User: A lone histidine stands among the hydrophobic and charged side chains of a helical site on the Required for excision 1-B domain containing protein from Neopterygii. Our binder is a nanobody, and both chains are numbered sequentially.

Target: MMVPTDSKSLIQRFYHLQSERLETYRLFEEGHEAYLRTGPHYDFDHYRQLVHEITQAFCGISKEVLEIKGRLHHEFDRPDLSEHIEKLQSKEKEKLELTARLQLARQQAQDHPEDEDWQEKIQEIKHEIIKNKEALSEIMQDFKYDSEECD

Starting binder: QVQLVESGGGLVQAGGSLRLSCAASGRTFSLDVMGWFRQAPGKEREFVAAIEVSGDSTYYADSVKGRFTISRDNAKNTVYLQMNSLKPEDTAVYYCAADEESSILALDRRFYKYWGQGTQVTVSS

Predicted starting complex, target first:
């Protein structure tokens, strides 16, 4: 295992962790879709195990990102990059909460197809996710610009 | 085995405040998440707030954000829900819930193994 020893290596590890986060979301979405297809006799036990594994993956990614944030600030005197990561982590927490709300709404919509309120809720949450993704993209662009400006 | 006991419910006027408490006993060292749900008459039990035991991450339903605050007292294995600016639509039985595994789906009641008996909160207009 290699421990990053300069800021460029830390930044590359950070980008890899963001890629792992995207893959984790993909697996989570696929697992939820598979779970919904087991209805109306939902296989919740298997879904709960998937959610546990996904939770552990996100926690591991978040811990390592926060370690990189601290090292960029304290070891490499890059509080600008550290601040971008702090904003990122706040928006990633929001994204996880929105994803959880979307999954609950989709479950309710499938269980109560006559209740149009759940379909409206799904659309509201999807709109919020779009806004969140735009904010994440802006943060990542700022991070990339600042990290490359000092190279 | 974990037992949860809620307290602090009651009658309050709109705009008022209440503080709910949930005391956990038994094998509480294994708990990783605690939270609050509520159920109004004729409605399904809905998520209110949760707190992760390690790291103190908090989660809130949109309907209570900015008005309710969840907190934890590590020494007493007790979770609190400070409810400010109460509205008649906050009227419900409030349930404490807990689980040995925190989850990114903390909003879903099916991920909580342990439940209290509930405490009534009534907000009059």
């Amino acid at each position: 295992m290699m421990v990053p020893t300069d800021s460029k290596s830390l930044i590359q590890r950070f980008y890899h962790l963001q890629s792992e986060r995207l893959e984790t979301y993909r697996l989570f979405e696929e697992g939820h879709e598979a779970y919904l297809r087991t209805g109306p006799h939902y296989d919740f036990d298997h879904y709960r195990q998937l959610v546990h594994e996904i939770t552990q993956a996100f926690c591991g990614i978040s811990k390592e990102v926060l370690e990189i944030k601290g090292r960029l600030h304290h070891e490499f005197d890059r509080p600008d990059l550290s601040e971008h990561i702090e904003k990122l982590q706040s928006k990633e927490k929001e994204k996880l909460e929105l994803t959880a709300r979307l999954q609950l709404a989709r479950q309710q919509a499938q269980d109560h197809p006559e209740d149009e309120d759940w379909q409206e809720k799904i659309q509201e949450i999807k709109h919020e996710i779009i806004k969140n993704k735009e904010a994440l993209s802006e943060i990542m662009q700022d991070f990339k610009y600042d990290s490359e400006e000092c190279d | 085995q974990v037992q949860l006991v809620e307290s602090g419910g009651g009658l309050v006027q709109a705009g008022g405040s209440l503080r709910l408490s949930c005391a956990a006993s038994g094998r509480t060292f294994s708990l990783d998440v605690m939270g609050w749900f509520r159920q109004a008459p004729g409605k399904e039990r809905e998520f209110v707030a949760a707190i992760e035991v390690s790291g103190d991450s908090t989660y809130y339903a949109d309907s209570v954000k900015g008005r309710f605050t969840i907190s934890r007292d590590n020494a007493k294995n007790t979770v609190y829900l400070q409810m400010n600016s109460l509205k008649p639509e906050d009227t419900a039985v409030y349930y404490c819930a807990a689980d040995e595994e925190s989850s990114i789906l903390a909003l879903d009641r099916r991920f909580y193994k342990y439940w209290g008996q509930g405490t009534q909160v009534t907000v009059s207009s």

How is each mutation judged?

Model: Structures and binding effects alike are computed from modelled complexes, not measured. Each round is compared with the baseline, the best design so far.

User: Take G55L+Y59N in CDR2. Binder Gly55 has no steady contact, and Tyr59 rests on target Glu97. Should this bind worse?

Model: No, it should bind better, and it becomes the baseline. Binder Leu55 reaches target Thr55 and Cys59, while Asn59 still meets target Glu97. Either mutation could be responsible.

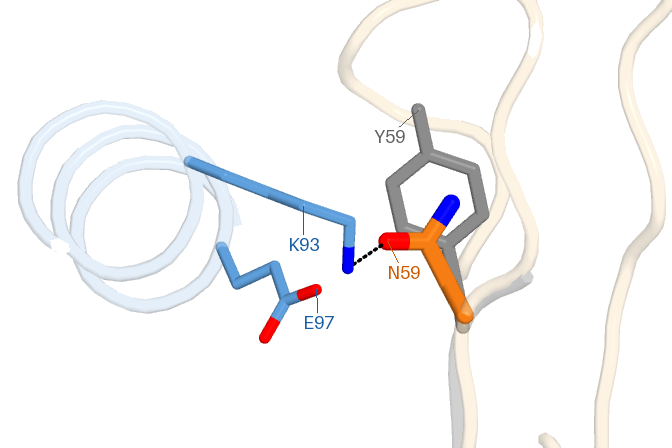
Y59N near target Lys93 and Glu97, with the old side chain gray, the new orange and the target blue. In every panel, a dashed line is a polar contact in that particular model; the text counts only contacts that most of the models share.

User: In CDR3, binder Leu105 nestles against target Phe28, Tyr47, Val51 and Ala100. Would you expect L105M to help?

Model: Yes, it should help, so it is carried forward. Methionine keeps those neighbors except Tyr47. Its flexible chain may fit this hydrophobic patch more comfortably, though the contacts alone don't explain the gain.

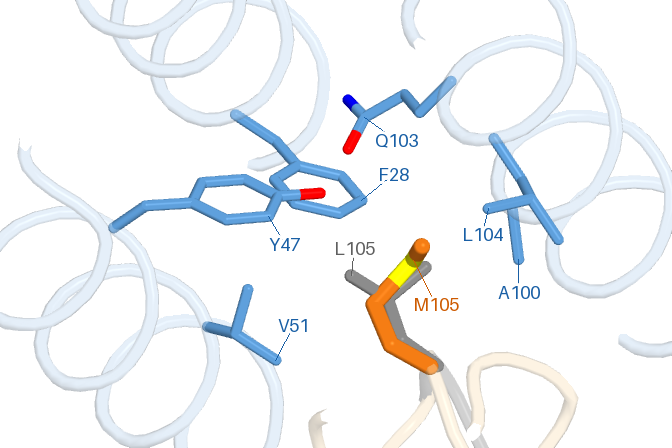
L105M among target Phe28, Tyr47, Val51 and Ala100.

User: Binder Ile104 touches target Phe28, Ile54, Thr55, Phe58 and Leu96. Binder Phe111 covers target Phe44, Tyr47, Arg48 and Val51. Is I104Y+F111V tighter, looser or the same?

Model: Much looser, by prediction. Binder Tyr104 loses target Phe58 and the backbone hydrogen bond to Thr55, while binder Val111 makes no steady contact. Tyrosine may be too bulky, valine too short, or both.

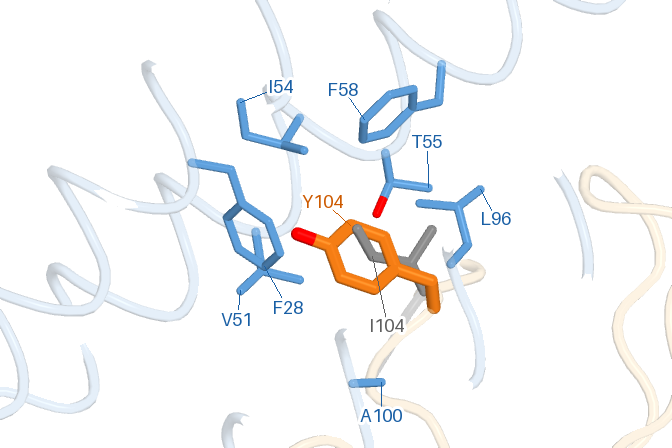
I104Y beside target Phe28, Thr55, Phe58 and Leu96.

User: Binder Ser103 grazes target Val51 and Thr55, and binder Asp108 grazes target Leu104. Should S103A+D108Q improve things?

Model: No, expect a steep decline. Binder Gln108 leans on target Leu104 and Ala103 still skims target Thr55, but binder Arg110 loses its hydrogen bond to target Tyr35. CDR3 may have shifted, though the contacts hardly explain so large a drop.

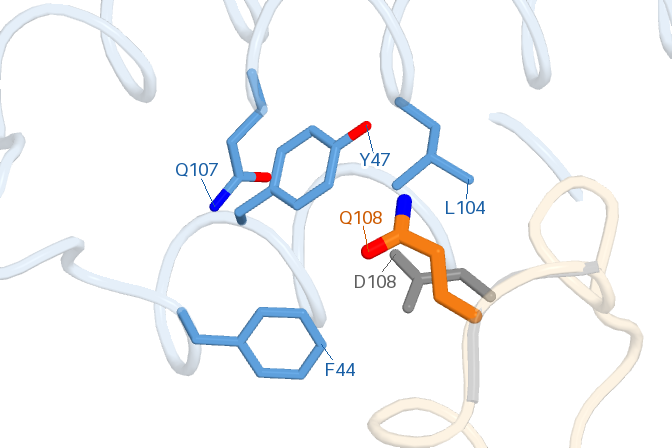
D108Q near target Phe44, Tyr47, Leu104 and Gln107.

User: Does L55H+E101D+S103A cost anything? Binder Leu55 meets target Thr55 and Cys59, binder Glu101 hydrogen-bonds to target His52, and binder Ser103 has only glancing contacts.

Model: Yes, predicted binding weakens. Binder Asp101 keeps the bond, but His55 makes no steady contact. Binder Ile104 and Met105 lose target Phe58 and Phe28 respectively, suggesting a disturbed hydrophobic core, with no single mutation clearly to blame.

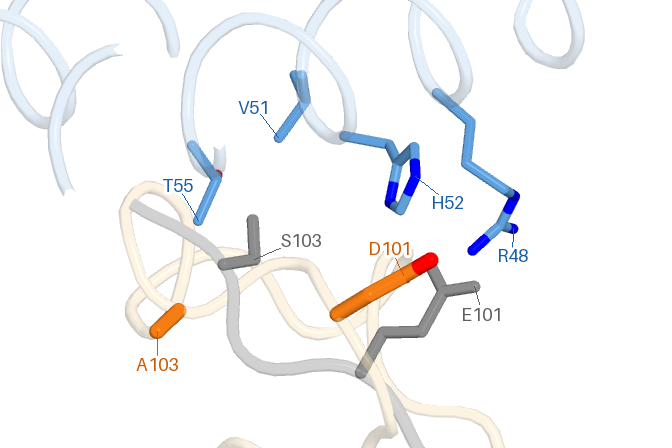
E101D+S103A near target Arg48, Val51, His52 and Thr55.

User: Should E101Q alone, at that hydrogen bond to target His52, bind worse?

Model: No, it should be about the same, so the baseline stands. Glutamine keeps the bond and rests against the histidine, suggesting the negative charge is dispensable.

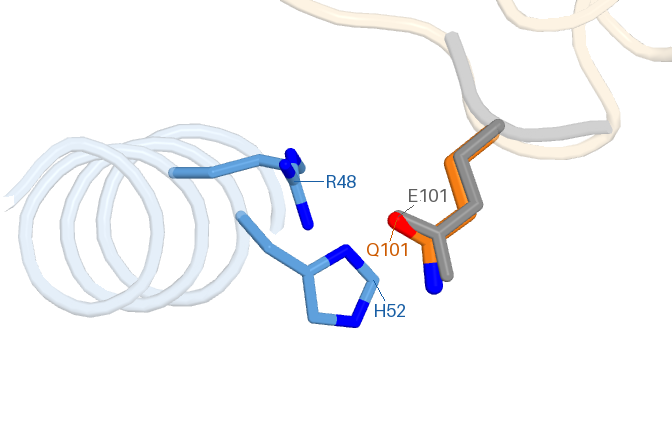
E101Q beside target Arg48 and His52.

User: Binder Asp99 forms a salt bridge with target Arg48, and binder Met105 contacts target Phe28, Val51 and Ala100. Would D99W+M105S help?

Model: No, it should hinder engagement. Binder Trp99 finds no steady partner, and small, polar Ser105 only skims the patch. Losing the ion pair, the hydrophobic filling or both could account for that.

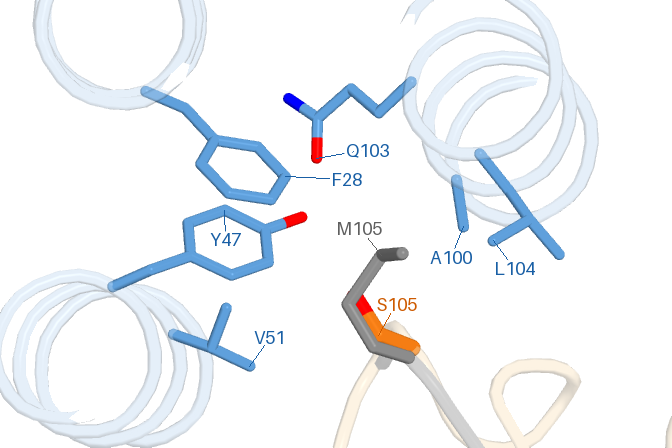
M105S among target Phe28, Tyr47, Val51 and Ala100.

User: What is the verdict on L55G, at the binder leucine touching target Thr55 and Cys59?

Model: About the same, as modelled, and leucine stays. Glycine gives up both contacts, so they seem to add little. That hints that Y59N mattered more in the first round.

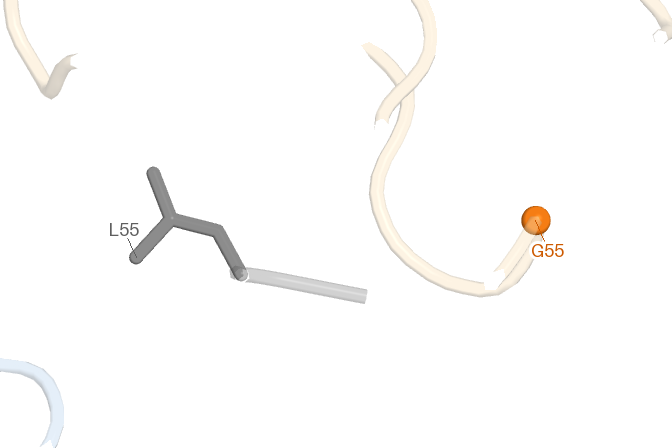
L55G, with the old binder laid onto the new pose and no target residue close enough to draw.

User: Binder Met105 sits by target Phe28, Val51 and Ala100, binder Leu107 by target Ala100, Arg101 and Leu104, and binder Asp108 just reaches that leucine. Should we expect M105L+L107W+D108I to improve the binder?

Model: No, expect a large decline. Binder Leu105 misses target Phe28, binder Trp107 trades target Arg101 and Leu104 for Glu97, and binder Ile108 settles against target Leu104. Reverting to leucine probably costs something, and the added bulk may displace the loop.

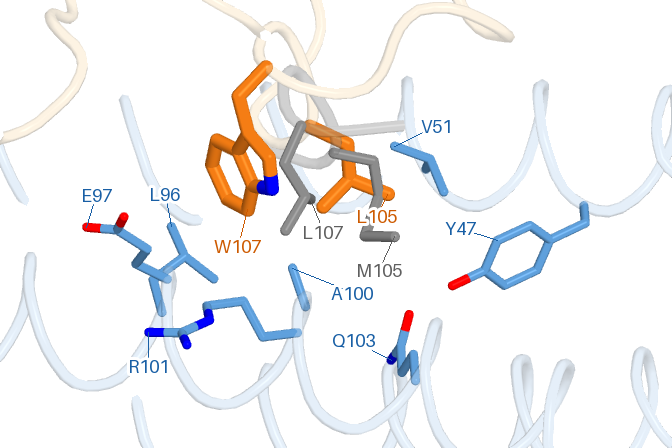
M105L+L107W near target Val51, Glu97, Ala100 and Arg101.

User: Does D108R alone cost anything, given that binder Asp108 only brushes target Leu104?

Model: Yes, the predicted loss is large, and the binder has no reliable placement from which to read contacts. Aspartate may support the loop's shape or suit the positive charge of nearby target Arg101. Either would fit the other replacements here.

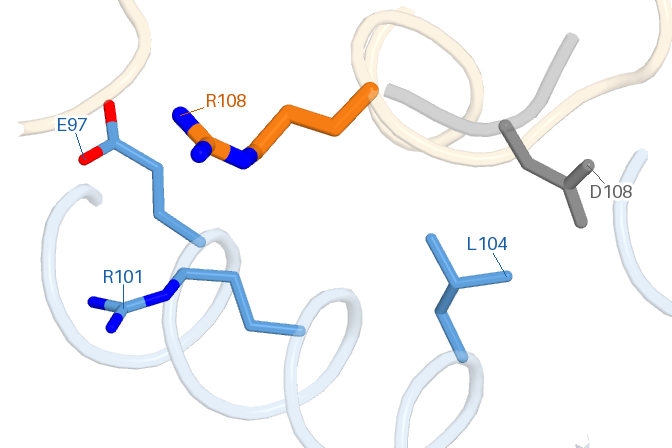
D108R laid onto the earlier design's pose, near target Glu97, Arg101 and Leu104.

User: D108Y+F111V changes that aspartate and the binder ring covering target Phe44, Tyr47, Arg48 and Val51. Should it bind worse?

Model: Yes, it should be far worse, again with no dependable pose. Both positions have featured in earlier declines, so their shares can't be separated.

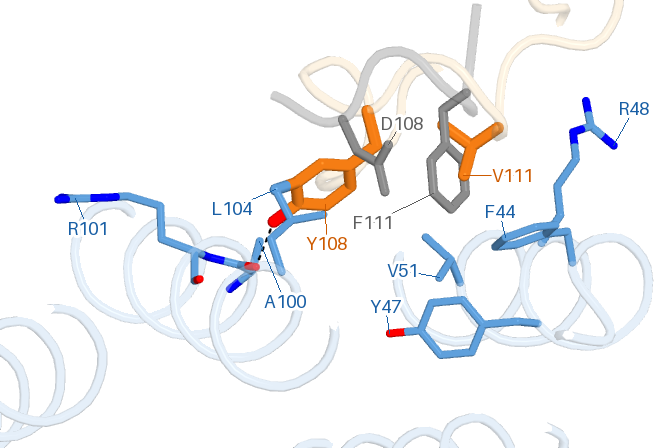
D108Y+F111V with target Phe44, Tyr47, Arg48, Val51 and Leu104.

User: Binder Ser54 in CDR2 lightly touches target Cys59. Would S54V help?

Model: No, predicted engagement seems unaffected, so serine stays. Valine sits more fully against the cysteine, but this spot is probably too peripheral to matter.

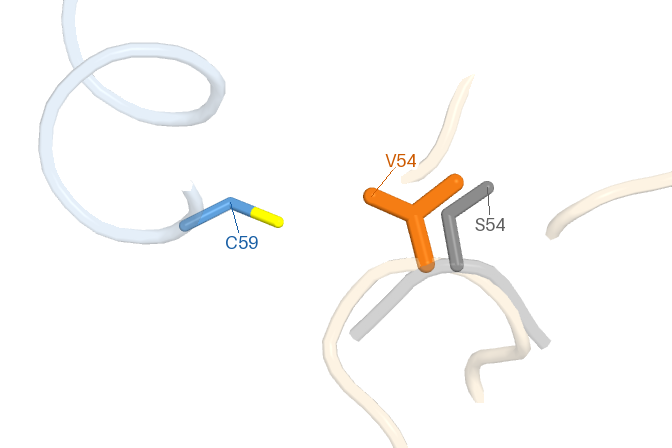
S54V beside target Cys59.

User: Binder Asp32 in CDR1 has no steady contact, Ser57 lies against target Lys93, and binder Ser102 grazes target Thr55. Your verdict on D32K+S57V+S102A?

Model: Tighter, by prediction, and all three join the baseline. Binder Lys32 stays out of contact and Ala102 skims target Thr55 and Gln56. Binder Val57 adds target Leu96, while binder Leu55 gains target Phe58 and Leu96. A broader hydrophobic patch under CDR2 is a plausible cause, though no mutation is isolated.

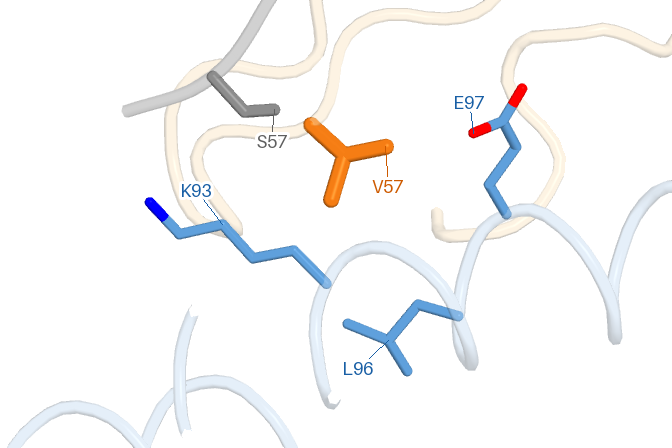
S57V near target Lys93, Leu96 and Glu97.

User: Binder Val57 now touches target Lys93 and Leu96, and binder Asp108 still brushes target Leu104. Should V57W+D108L bring improvement?

Model: No, expect a decline. Binder Trp57 adds target Glu97 and a hydrogen bond to the Lys93 backbone, and binder Leu108 lies against target Leu104. However, binder Leu55 loses target Thr55 and Leu96. Crowding in CDR2 or the missing aspartate may outweigh the additions.

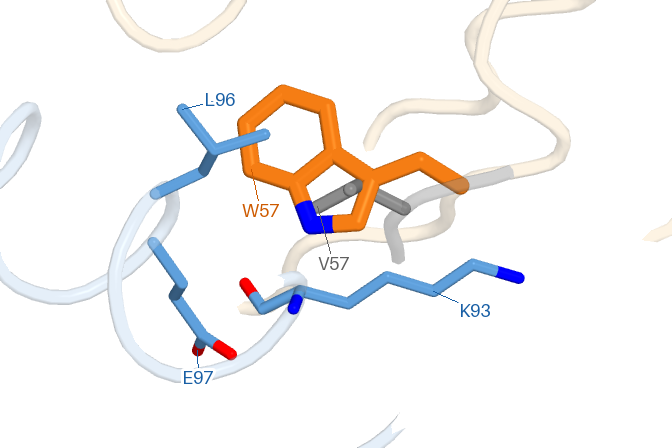
V57W against target Lys93, Leu96 and Glu97.

User: In this baseline, binder Glu101 only grazes target His52. Does E101I cost anything?

Model: No, predicted binding holds, and the baseline is unchanged. Isoleucine rests against the histidine, so a polar group seems unnecessary here.

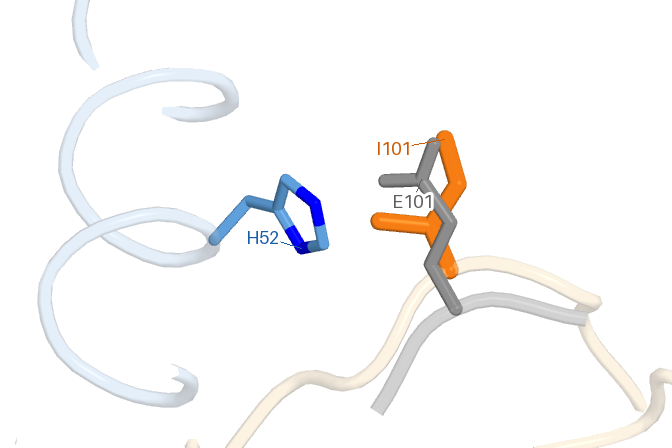
E101I beside target His52.

User: Binder Val57 meets target Lys93 and Leu96, and binder Ser103 skims target Val51 and Thr55. Binder Phe111 covers target Phe44, Tyr47, Arg48 and Val51. Should V57I+S103G+F111L bind worse?

Model: No, it should be about the same, so it isn't adopted. Binder Ile57 adds target Glu97, Gly103 skims target Thr55, and binder Leu111 keeps target Phe44 and Arg48. Leucine apparently reaches where valine cannot, although the other mutations might offset a loss.

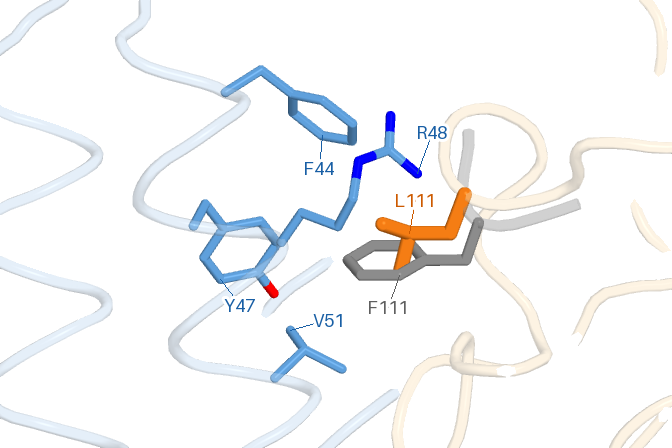
F111L among target Phe44, Tyr47, Arg48 and Val51.

User: Binder Asp56 touches and ion-pairs with target Lys93, and binder Leu107 contacts target Ala100, Arg101 and Leu104. Binder Arg110 rests on target Phe44 and hydrogen-bonds to Tyr35 and Gln107. Would D56E+L107A+R110V help?

Model: No, it should hinder binding. Binder Glu56 keeps the salt bridge, but Ala107 only grazes target Leu104, and binder Val110 retains target Phe44 without the hydrogen bonds. The two shortened side chains are the likelier causes.

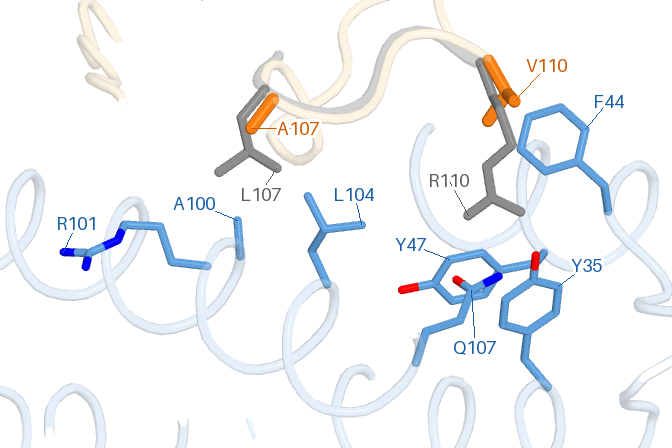
L107A+R110V near target Tyr35, Phe44, Leu104 and Gln107.

User: Which design comes out best?

Model: The one carrying D32K+G55L+S57V+Y59N+S102A+L105M, which has a confidently modelled interface and is predicted to bind far better than the start.

Final binder: QVQLVESGGGLVQAGGSLRLSCAASGRTFSLKVMGWFRQAPGKEREFVAAIEVSLDVTNYADSVKGRFTISRDNAKNTVYLQMNSLKPEDTAVYYCAADEEASIMALDRRFYKYWGQGTQVTVSS

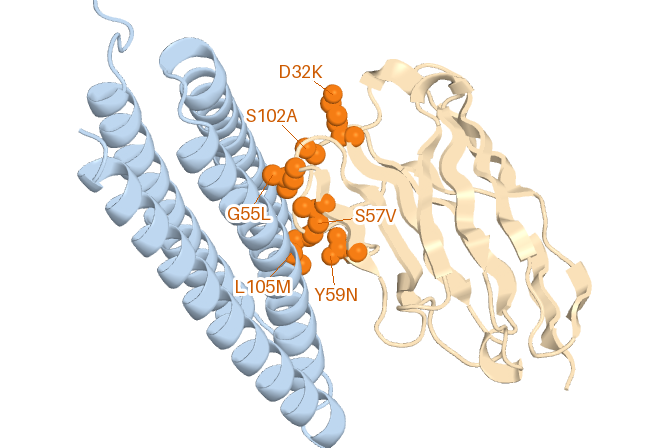
The final complex, with the target pale blue, the binder pale orange and side chains differing from the start as orange spheres.

User: What does this target want from a binder?

Model: The predictions favor moderately sized hydrophobic side chains along its helices. Binder Ile104 and Met105 share target Phe28, binder Leu107 covers target Ala100, Arg101 and Leu104, and binder Phe111, or perhaps leucine, meets target Phe44 and Arg48. Valine or isoleucine at binder position 57 extends the coverage to target Leu96.

Around that core, they favor keeping binder Arg110 for target Tyr35 and Gln107, an acid at binder position 56 for target Lys93, and binder Asp108 despite its faint contact. Binder positions 54 and 101 appear tolerant.

They disfavor replacing binder Asp108 and, on evidence from combined mutations, placing large aromatics at binder positions 57, 104 or 107, or short side chains at 105, 107, 110 or 111.